Client: The target is aspartate 1-decarboxylase from Pseudomonadota: MYGKIHRCTVTQAELHYVGSITVDPLLLRAAGILPHTRVDVVNIANGARLSTYVIEGPSGSGVICLNGAAAHHFSPGDLAIIMAYEQVPLSQIPGRISRAVHVDAKNRIVAVDEYVTPALDDLGRPENNRLGQTYPLHRHGPADVPEPEACDSL

The starting minibinder is: SDPNFDFSPSMDSAEIFQKGLEILTEYEQTGQYLEAAEAARRTVAALRRTGDPRAAGSIAFFEREYERLIRLYEEQRAQ

A model of the two together, with the target as the first chain:
Amino acid sequence: MYGKIHRCTVTQAELHYVGSITVDPLLLRAAGILPHTRVDVVNIANGARLSTYVIEGPSGSGVICLNGAAAHHFSPGDLAIIMAYEQVPLSQIPGRISRAVHVDAKNRIVAVDEYVTPALDDLGRPENNRLGQTYPLHRHGPADVPEPEACDSL
Amino acid sequence: SDPNFDFSPSMDSAEIFQKGLEILTEYEQTGQYLEAAEAARRTVAALRRTGDPRAAGSIAFFEREYERLIRLYEEQRAQ
């Protein structure tokens, strides 16, 4: 997974259109999801899961519209997760960015979590490893005295 | 002078993110990469001023956009 839009609100379900999902391009850009690519969509309310193609709706609208047969599995107001996956050669994994977009009830972006895959040589700089982390890493050592991690304030 | 007129003190982090991304996108689409990078930097400053602990990832997103847009600006100047 390289991008997701987490717990967004379905705004429309349209049976009379080609199988796709219409998404606000601000959400797609924040998640790093290219239009006209394949996404998986999960309905949190009923557990329905499907794959479809993403298309752009009006910018800044907050639109999340399930089109075609997908509309049978979603209703306006349902919470969904939109996820994008890619296959990459192992040599291309280090430094890749994954993004999770968090939204409010109107599908406005409230937070973006960004994760950077560590270098394969595992000698990556600590500052590079801090980018995209949302929790402190614990360390296990002979002294086993936890570092104070109290300064996660933003 | 205060170059941060675009971000009212009353804006929450969601409003700042959306406005910052809209401004950045318009500059980028017209090839104004330095202005787009500056919009990213101003958005980071505005997000930091909210003190919202949930903004950390949003800040990282705009910091990466800044680096990307500076690289595009340098490529444009090399032509």

Consultant: All structures and binding effects here are predictions, not experimental findings.

Client: Do the binder substitutions E28D and R54K undermine what the starting design does well?

Consultant: No, the variant is predicted to keep pace. The shorter D28 retains helix 1's salt bridge to target R29, and position 54 on helix 3 stays positive and only grazes the target. The starting design remains the current lead.

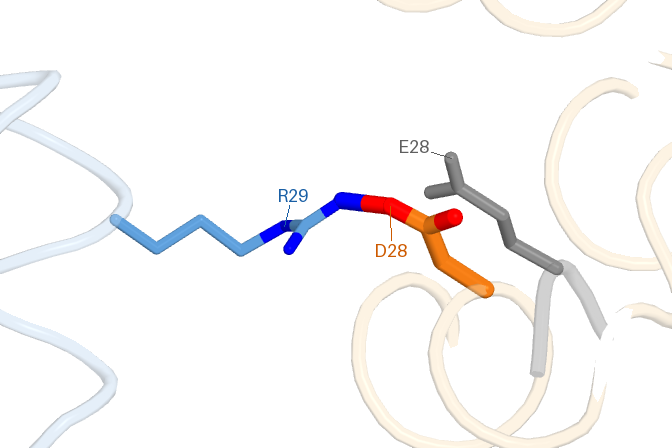
E28D beside target R29, with the old side chain gray, the new one orange and target residues blue. Throughout, dashed lines are the polar contacts of just the one model drawn; a bond that most other predictions lack is treated as absent in the text.

Client: Do A14I and F61Y make the association less stable?

Consultant: Yes, predicted stability falls, and no reliable pose emerges. In the current lead, A14 rests against target V110, and F61 against target A30, R99 and V112. Extra bulk or a buried hydroxyl could disturb that packing, but the effects are inseparable.

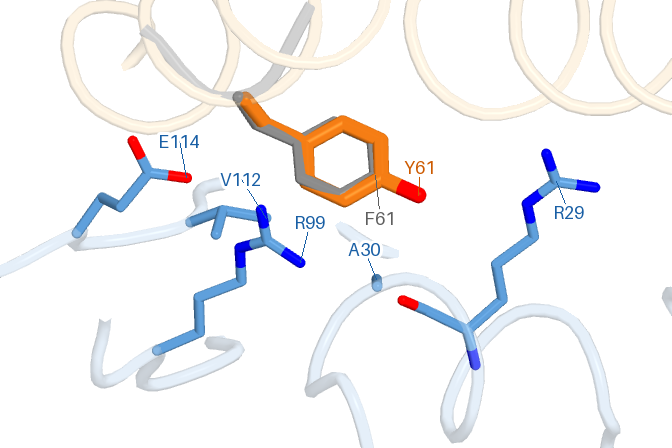
F61Y overlaid on the earlier pose, with target R29, A30, R99, V112 and E114.

Client: Would I16V, Q29N and R54K raise or lower binding?

Consultant: Neither; predicted binding is about the same, so the current lead stays. Binder position 16 makes no lasting contact, N29 only brushes target R29, and K54 skims target V110 and A111 as arginine does.

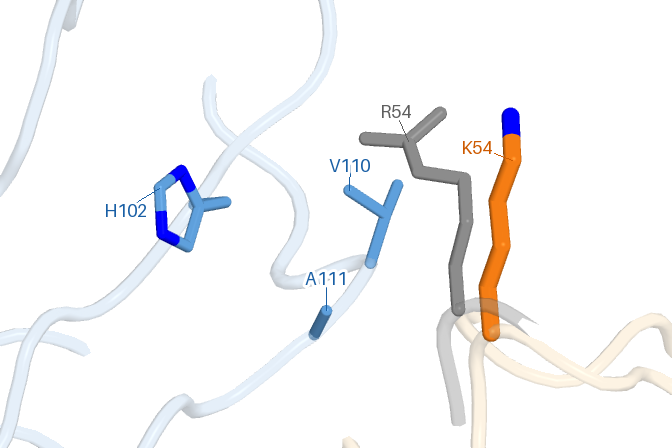
R54K with target H102, V110 and A111.

Client: If S13I, G57F and E65Q were the only differences, would binding remain the same?

Consultant: No, it is predicted to drop sharply, with no dependable pose. E65Q removes the charge that pairs with target R29, while the other substitutions add bulk beside target V110 and V112. Any of them could be responsible.

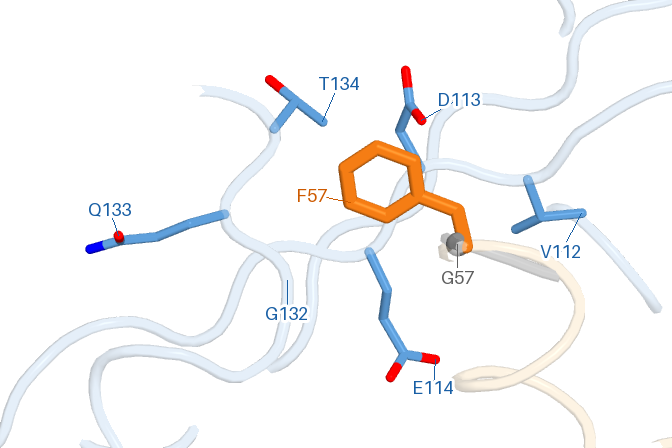
G57F overlaid on the earlier pose, with target V112, D113, E114 and G132 to T134.

Client: Do L24S and R64I undermine the current lead?

Consultant: Yes, modelled binding weakens and the pose becomes uncertain. R64 lies against target I97 and forms a salt bridge with target E114, which isoleucine cannot do. L24 hardly meets the target, though serine might destabilize helix 1.

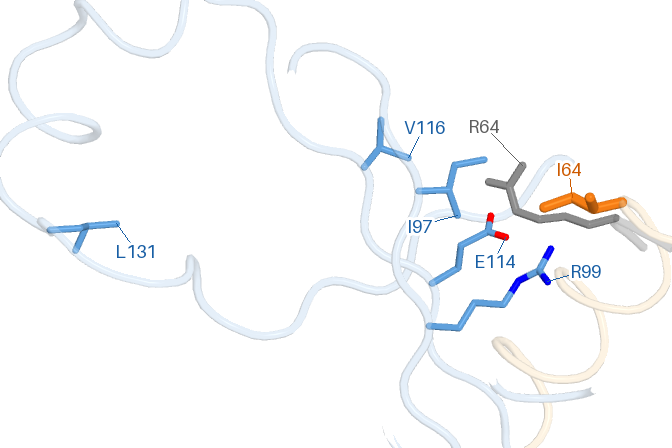
R64I with target I97, R99, E114, V116 and L131.

Client: Do A60S and R68M make the association less stable?

Consultant: No, it is predicted to become far more stable, and this variant becomes the current lead. On helix 3, S60 turns a glancing contact with target E114 into a hydrogen bond, and neutral M68 removes a positive charge beside target R29. Binder E65 also gains a salt bridge to target R99, while L21 loses its packing against target R29. Either substitution, or both, may drive the gain.

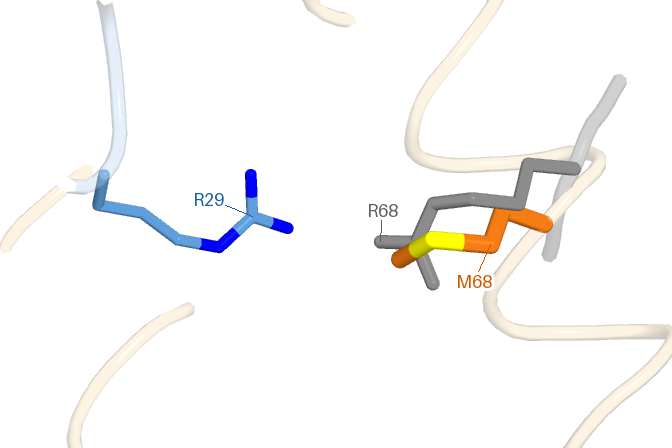
R68M with target R29.

Client: Would A14S and R54D raise or lower binding?

Consultant: Lower it greatly, the predictions say, leaving no trustworthy pose. Serine puts a polar hydroxyl where alanine meets the target's hydrophobic V110. R54 has no stable target contact in the current lead, so contacts cannot explain any effect of reversing its charge.

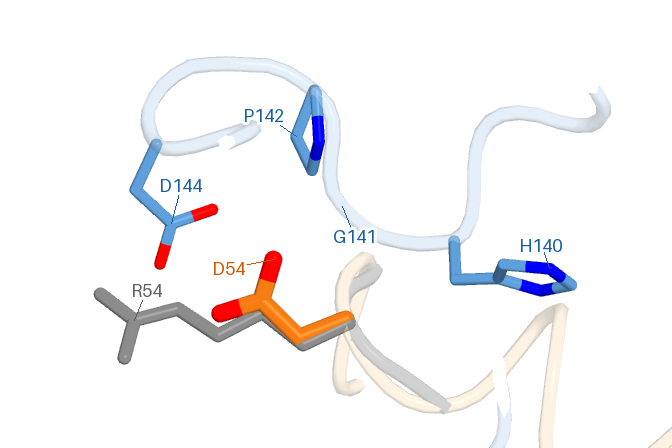
R54D overlaid on the earlier pose, with target H140, G141, P142 and D144.

Client: If A14G were the only difference, would binding remain the same?

Consultant: No, computed binding increases greatly, and G14 joins the current lead. Alanine presses against target V110, whereas glycine only skims target I109 and V110. Further along helix 1, T25 gains packing against target R29. Removing the methyl may let the helix settle better, which would fit the setbacks in variants carrying the larger isoleucine or serine.

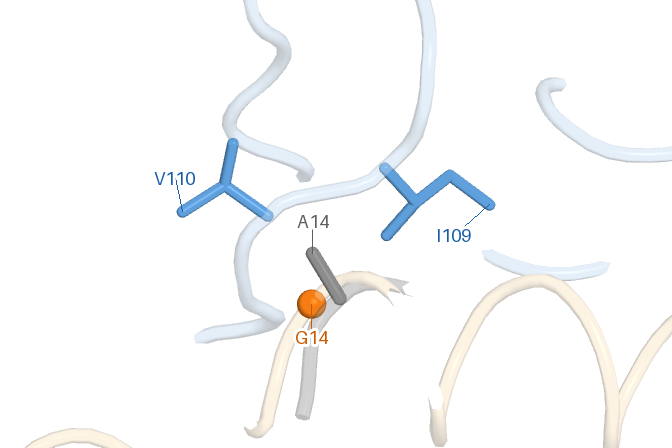
A14G with target I109 and V110.

Client: Do K19M and T25D undermine what the current lead does well?

Consultant: Yes, severely in the predictions. Binder position 19 has no persistent contact either way. D25 stays against target L26 and forms a salt bridge with target R29, but binder L21 loses target A30 and binder E65 loses target R99, which now has the binder's positive R64 nearby. Those shifts may outweigh the new bridge.

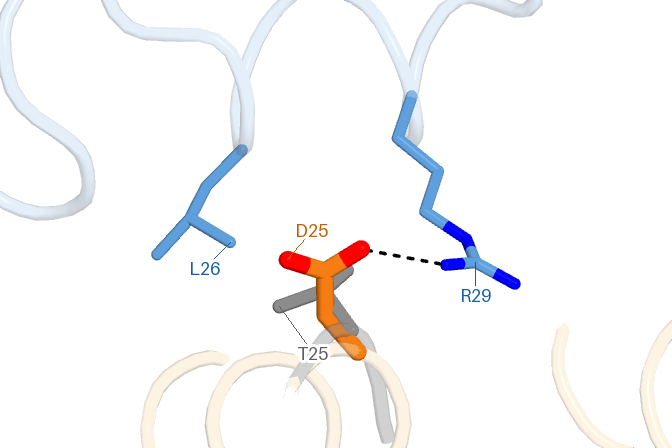
T25D with target L26 and R29.

Client: Does F17S make the association less stable?

Consultant: Yes, it is expected to be less stable. The ring of F17, on helix 1, covers a hydrophobic patch formed by target A30, I109 and V112. Small, polar serine just reaches I109, probably leaving that patch poorly filled.

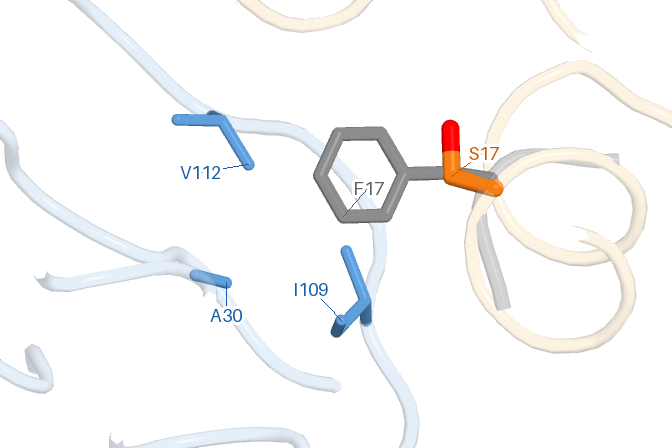
F17S with target A30, I109 and V112.

Client: Would M11E, R54K and M68R raise or lower binding?

Consultant: They are predicted to lower it substantially. Neither E11, in a binder loop, nor K54 holds a target contact. R68 restores a positive charge beside target R29, and binder E65 loses its bridge to target R99. Repulsion is a plausible cause, though it is not isolated.

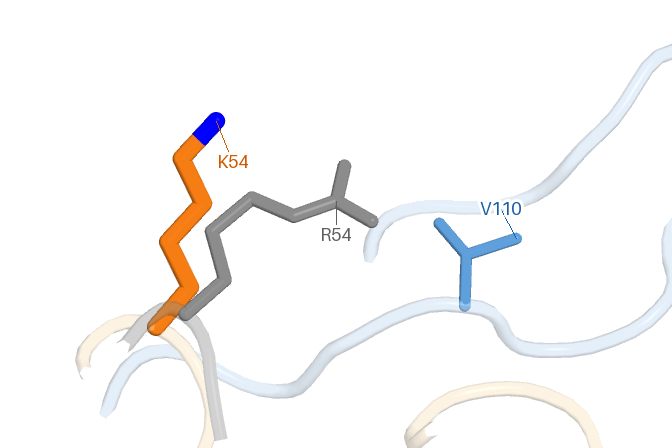
R54K with target V110.

Client: If T25D were the only difference, would binding remain the same?

Consultant: No, modelled binding decreases, though less than with K19M alongside. D25 again trades packing against target R29 for a salt bridge, and binder E22 gains one with target R108. Yet binder L21 and E65 again lose target A30 and R99, respectively. Added charge pairs apparently fail to repay the altered fit.

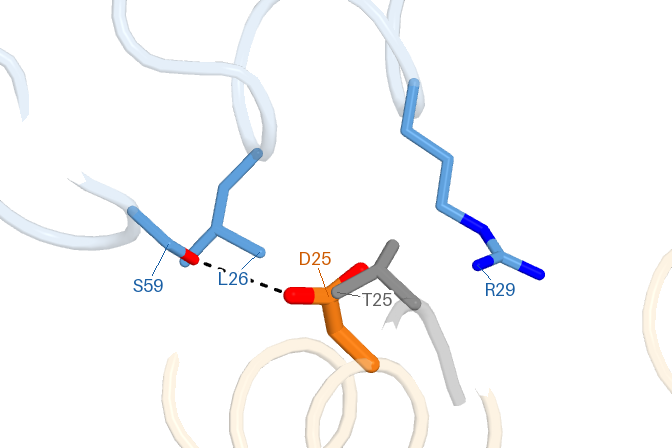
T25D with target L26, R29 and S59.

Client: Does L24P undermine the current lead?

Consultant: Yes, predicted binding is far weaker, with no settled pose. L24 only brushes target R29, so the likelier cause is structural. Proline lacks a backbone amide hydrogen and may kink helix 1 amid its interface residues.

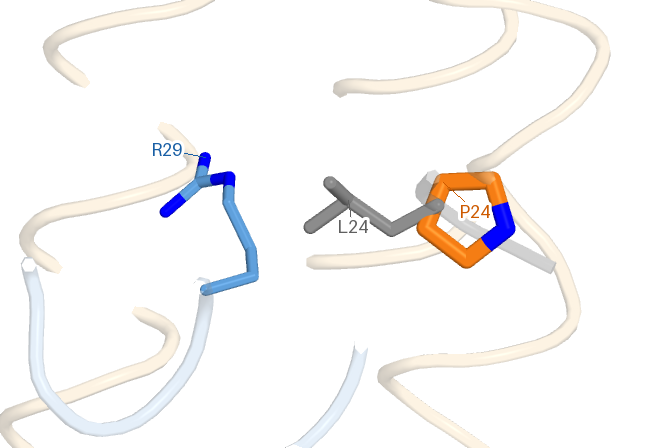
L24P overlaid on the earlier pose, with target R29.

Client: Do G20A, E35K and M68R make the association less stable?

Consultant: Yes, much less stable as modelled. Binder positions 20 and 35 make no sustained target contact, while R68 again sits near target R29. Binder T25 loses its packing, and S58 loses a hydrogen bond to the backbone of target V112. This strengthens the suspicion against R68, although the other substitutions could affect the fold.

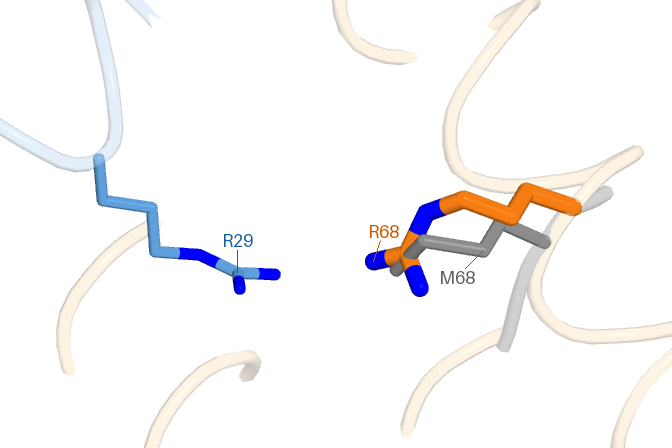
M68R with target R29.

Client: Would D12T, T25Y and E28D raise or lower binding?

Consultant: Raise it, by prediction, and all three enter the current lead. Y25 spreads over target P25, L26 and S59, a surface that plausibly suits a broad ring. D28 keeps the bridge to target R29, and T12, in a loop, has no regular contact, so tyrosine is the likeliest contributor, though unproven. Binder L21 and E65 lose target A30 and R99 here too, so those losses alone cannot explain the earlier setbacks.

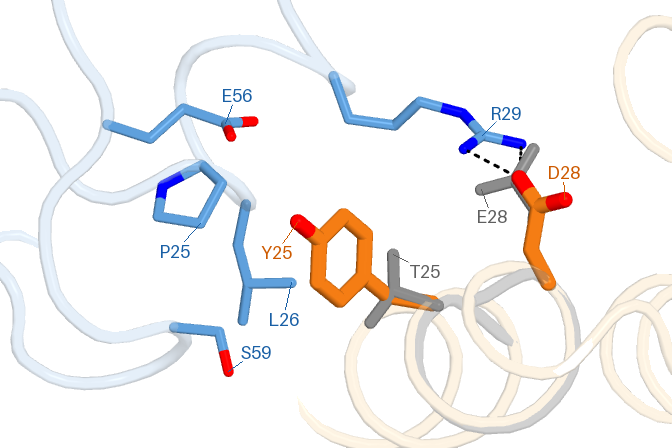
T25Y and E28D, the old binder overlaid on the new pose, with target P25, L26, R29, E56 and S59.

Client: With only E22F, Y25R and S60H changed, would binding remain the same?

Consultant: No, computed binding falls steeply, and no convincing pose remains. Y25R replaces the packed ring with a positive charge near target R29. E22F adds bulk at target L26, and S60H replaces the small hydrogen-bond partner of target E114. Their individual costs are unknown.

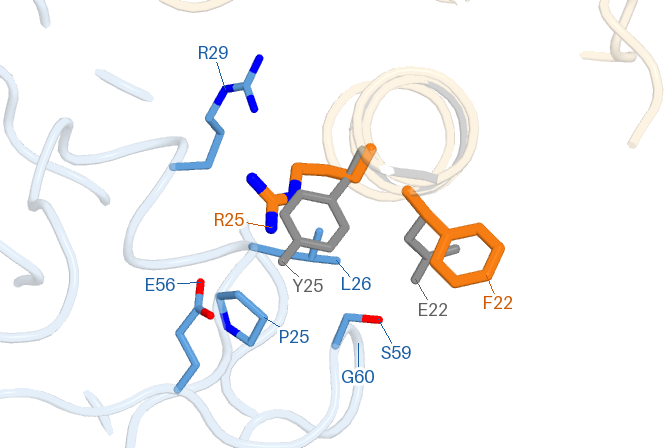
Y25R and E22F overlaid on the earlier pose, with target P25, L26, R29, E56, S59 and G60.

Client: Does S60Y undermine what the current lead does well?

Consultant: Yes, it is predicted to bind far more weakly, without a reliable pose. Tyrosine also carries a hydroxyl, but its large ring probably cannot fit where serine bonds to target E114.

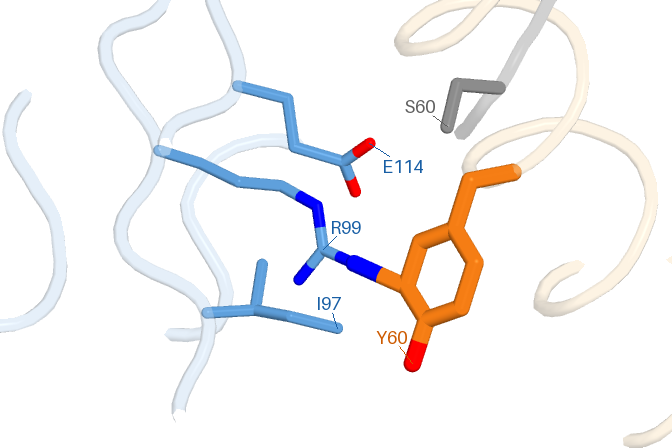
S60Y with target I97, R99 and E114.

Client: Does R54K alone make the association less stable?

Consultant: No, predicted stability is about the same. Both positive side chains merely graze target A111, and the current lead keeps R54.

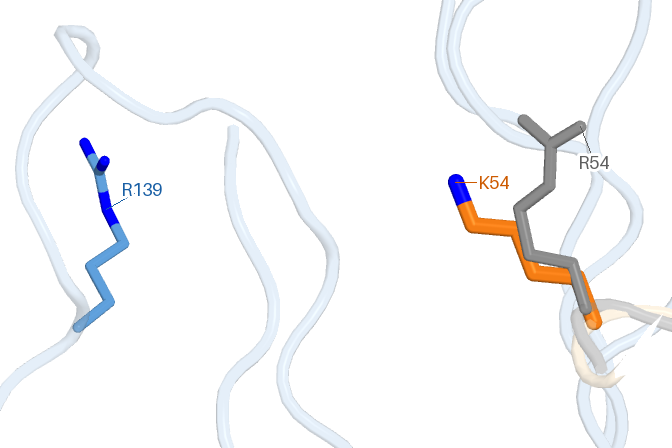
R54K with target R139.

Client: Which design comes out best overall?

Consultant: The one carrying D12T, A14G, T25Y, E28D, A60S and R68M, which has a confidently modelled interface and far better predicted binding than the start: SDPNFDFSPSMTSGEIFQKGLEILYEYDQTGQYLEAAEAARRTVAALRRTGDPRAAGSISFFEREYEMLIRLYEEQRAQ

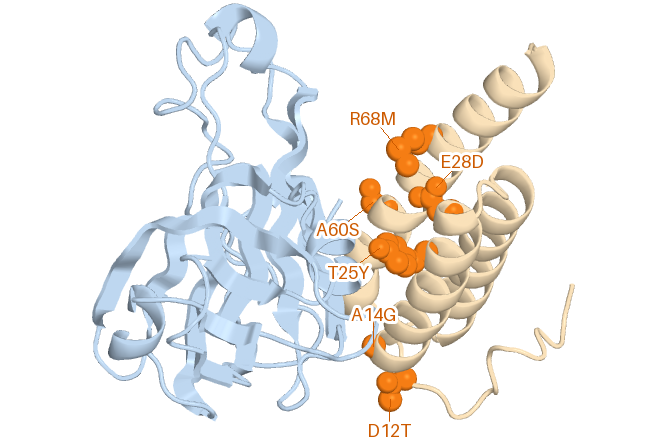
The final complex, with the target pale blue, the binder pale orange and side chains that differ from the start as orange spheres.

Client: What does this target want from a binder?

Consultant: On helix 1, the predictions favor glycine at 14 beside target V110, and a large hydrophobic residue at 17 over target A30, I109 and V112. Binder L21, E22 and Y25 cover target L26, with an aromatic ring apparently welcome at 25, and Q18 bonds to the backbone of target I109.

On helix 3, binder S58 hydrogen-bonds to the target's strand at V112, and F61 lies against target R29, A30 and R99. The favored designs meet target E114 with a small hydrogen-bond donor at 60 and arginine at 64. They surround target R29 with either acidic residue at 28, glutamate at 65 and a neutral side chain at 68.

The predictions disfavor serine at binder position 17, proline at 24, aspartate at 25 and a bulky ring at 60. Combined substitutions also suggest avoiding larger residues at 14 and positive charge at 68.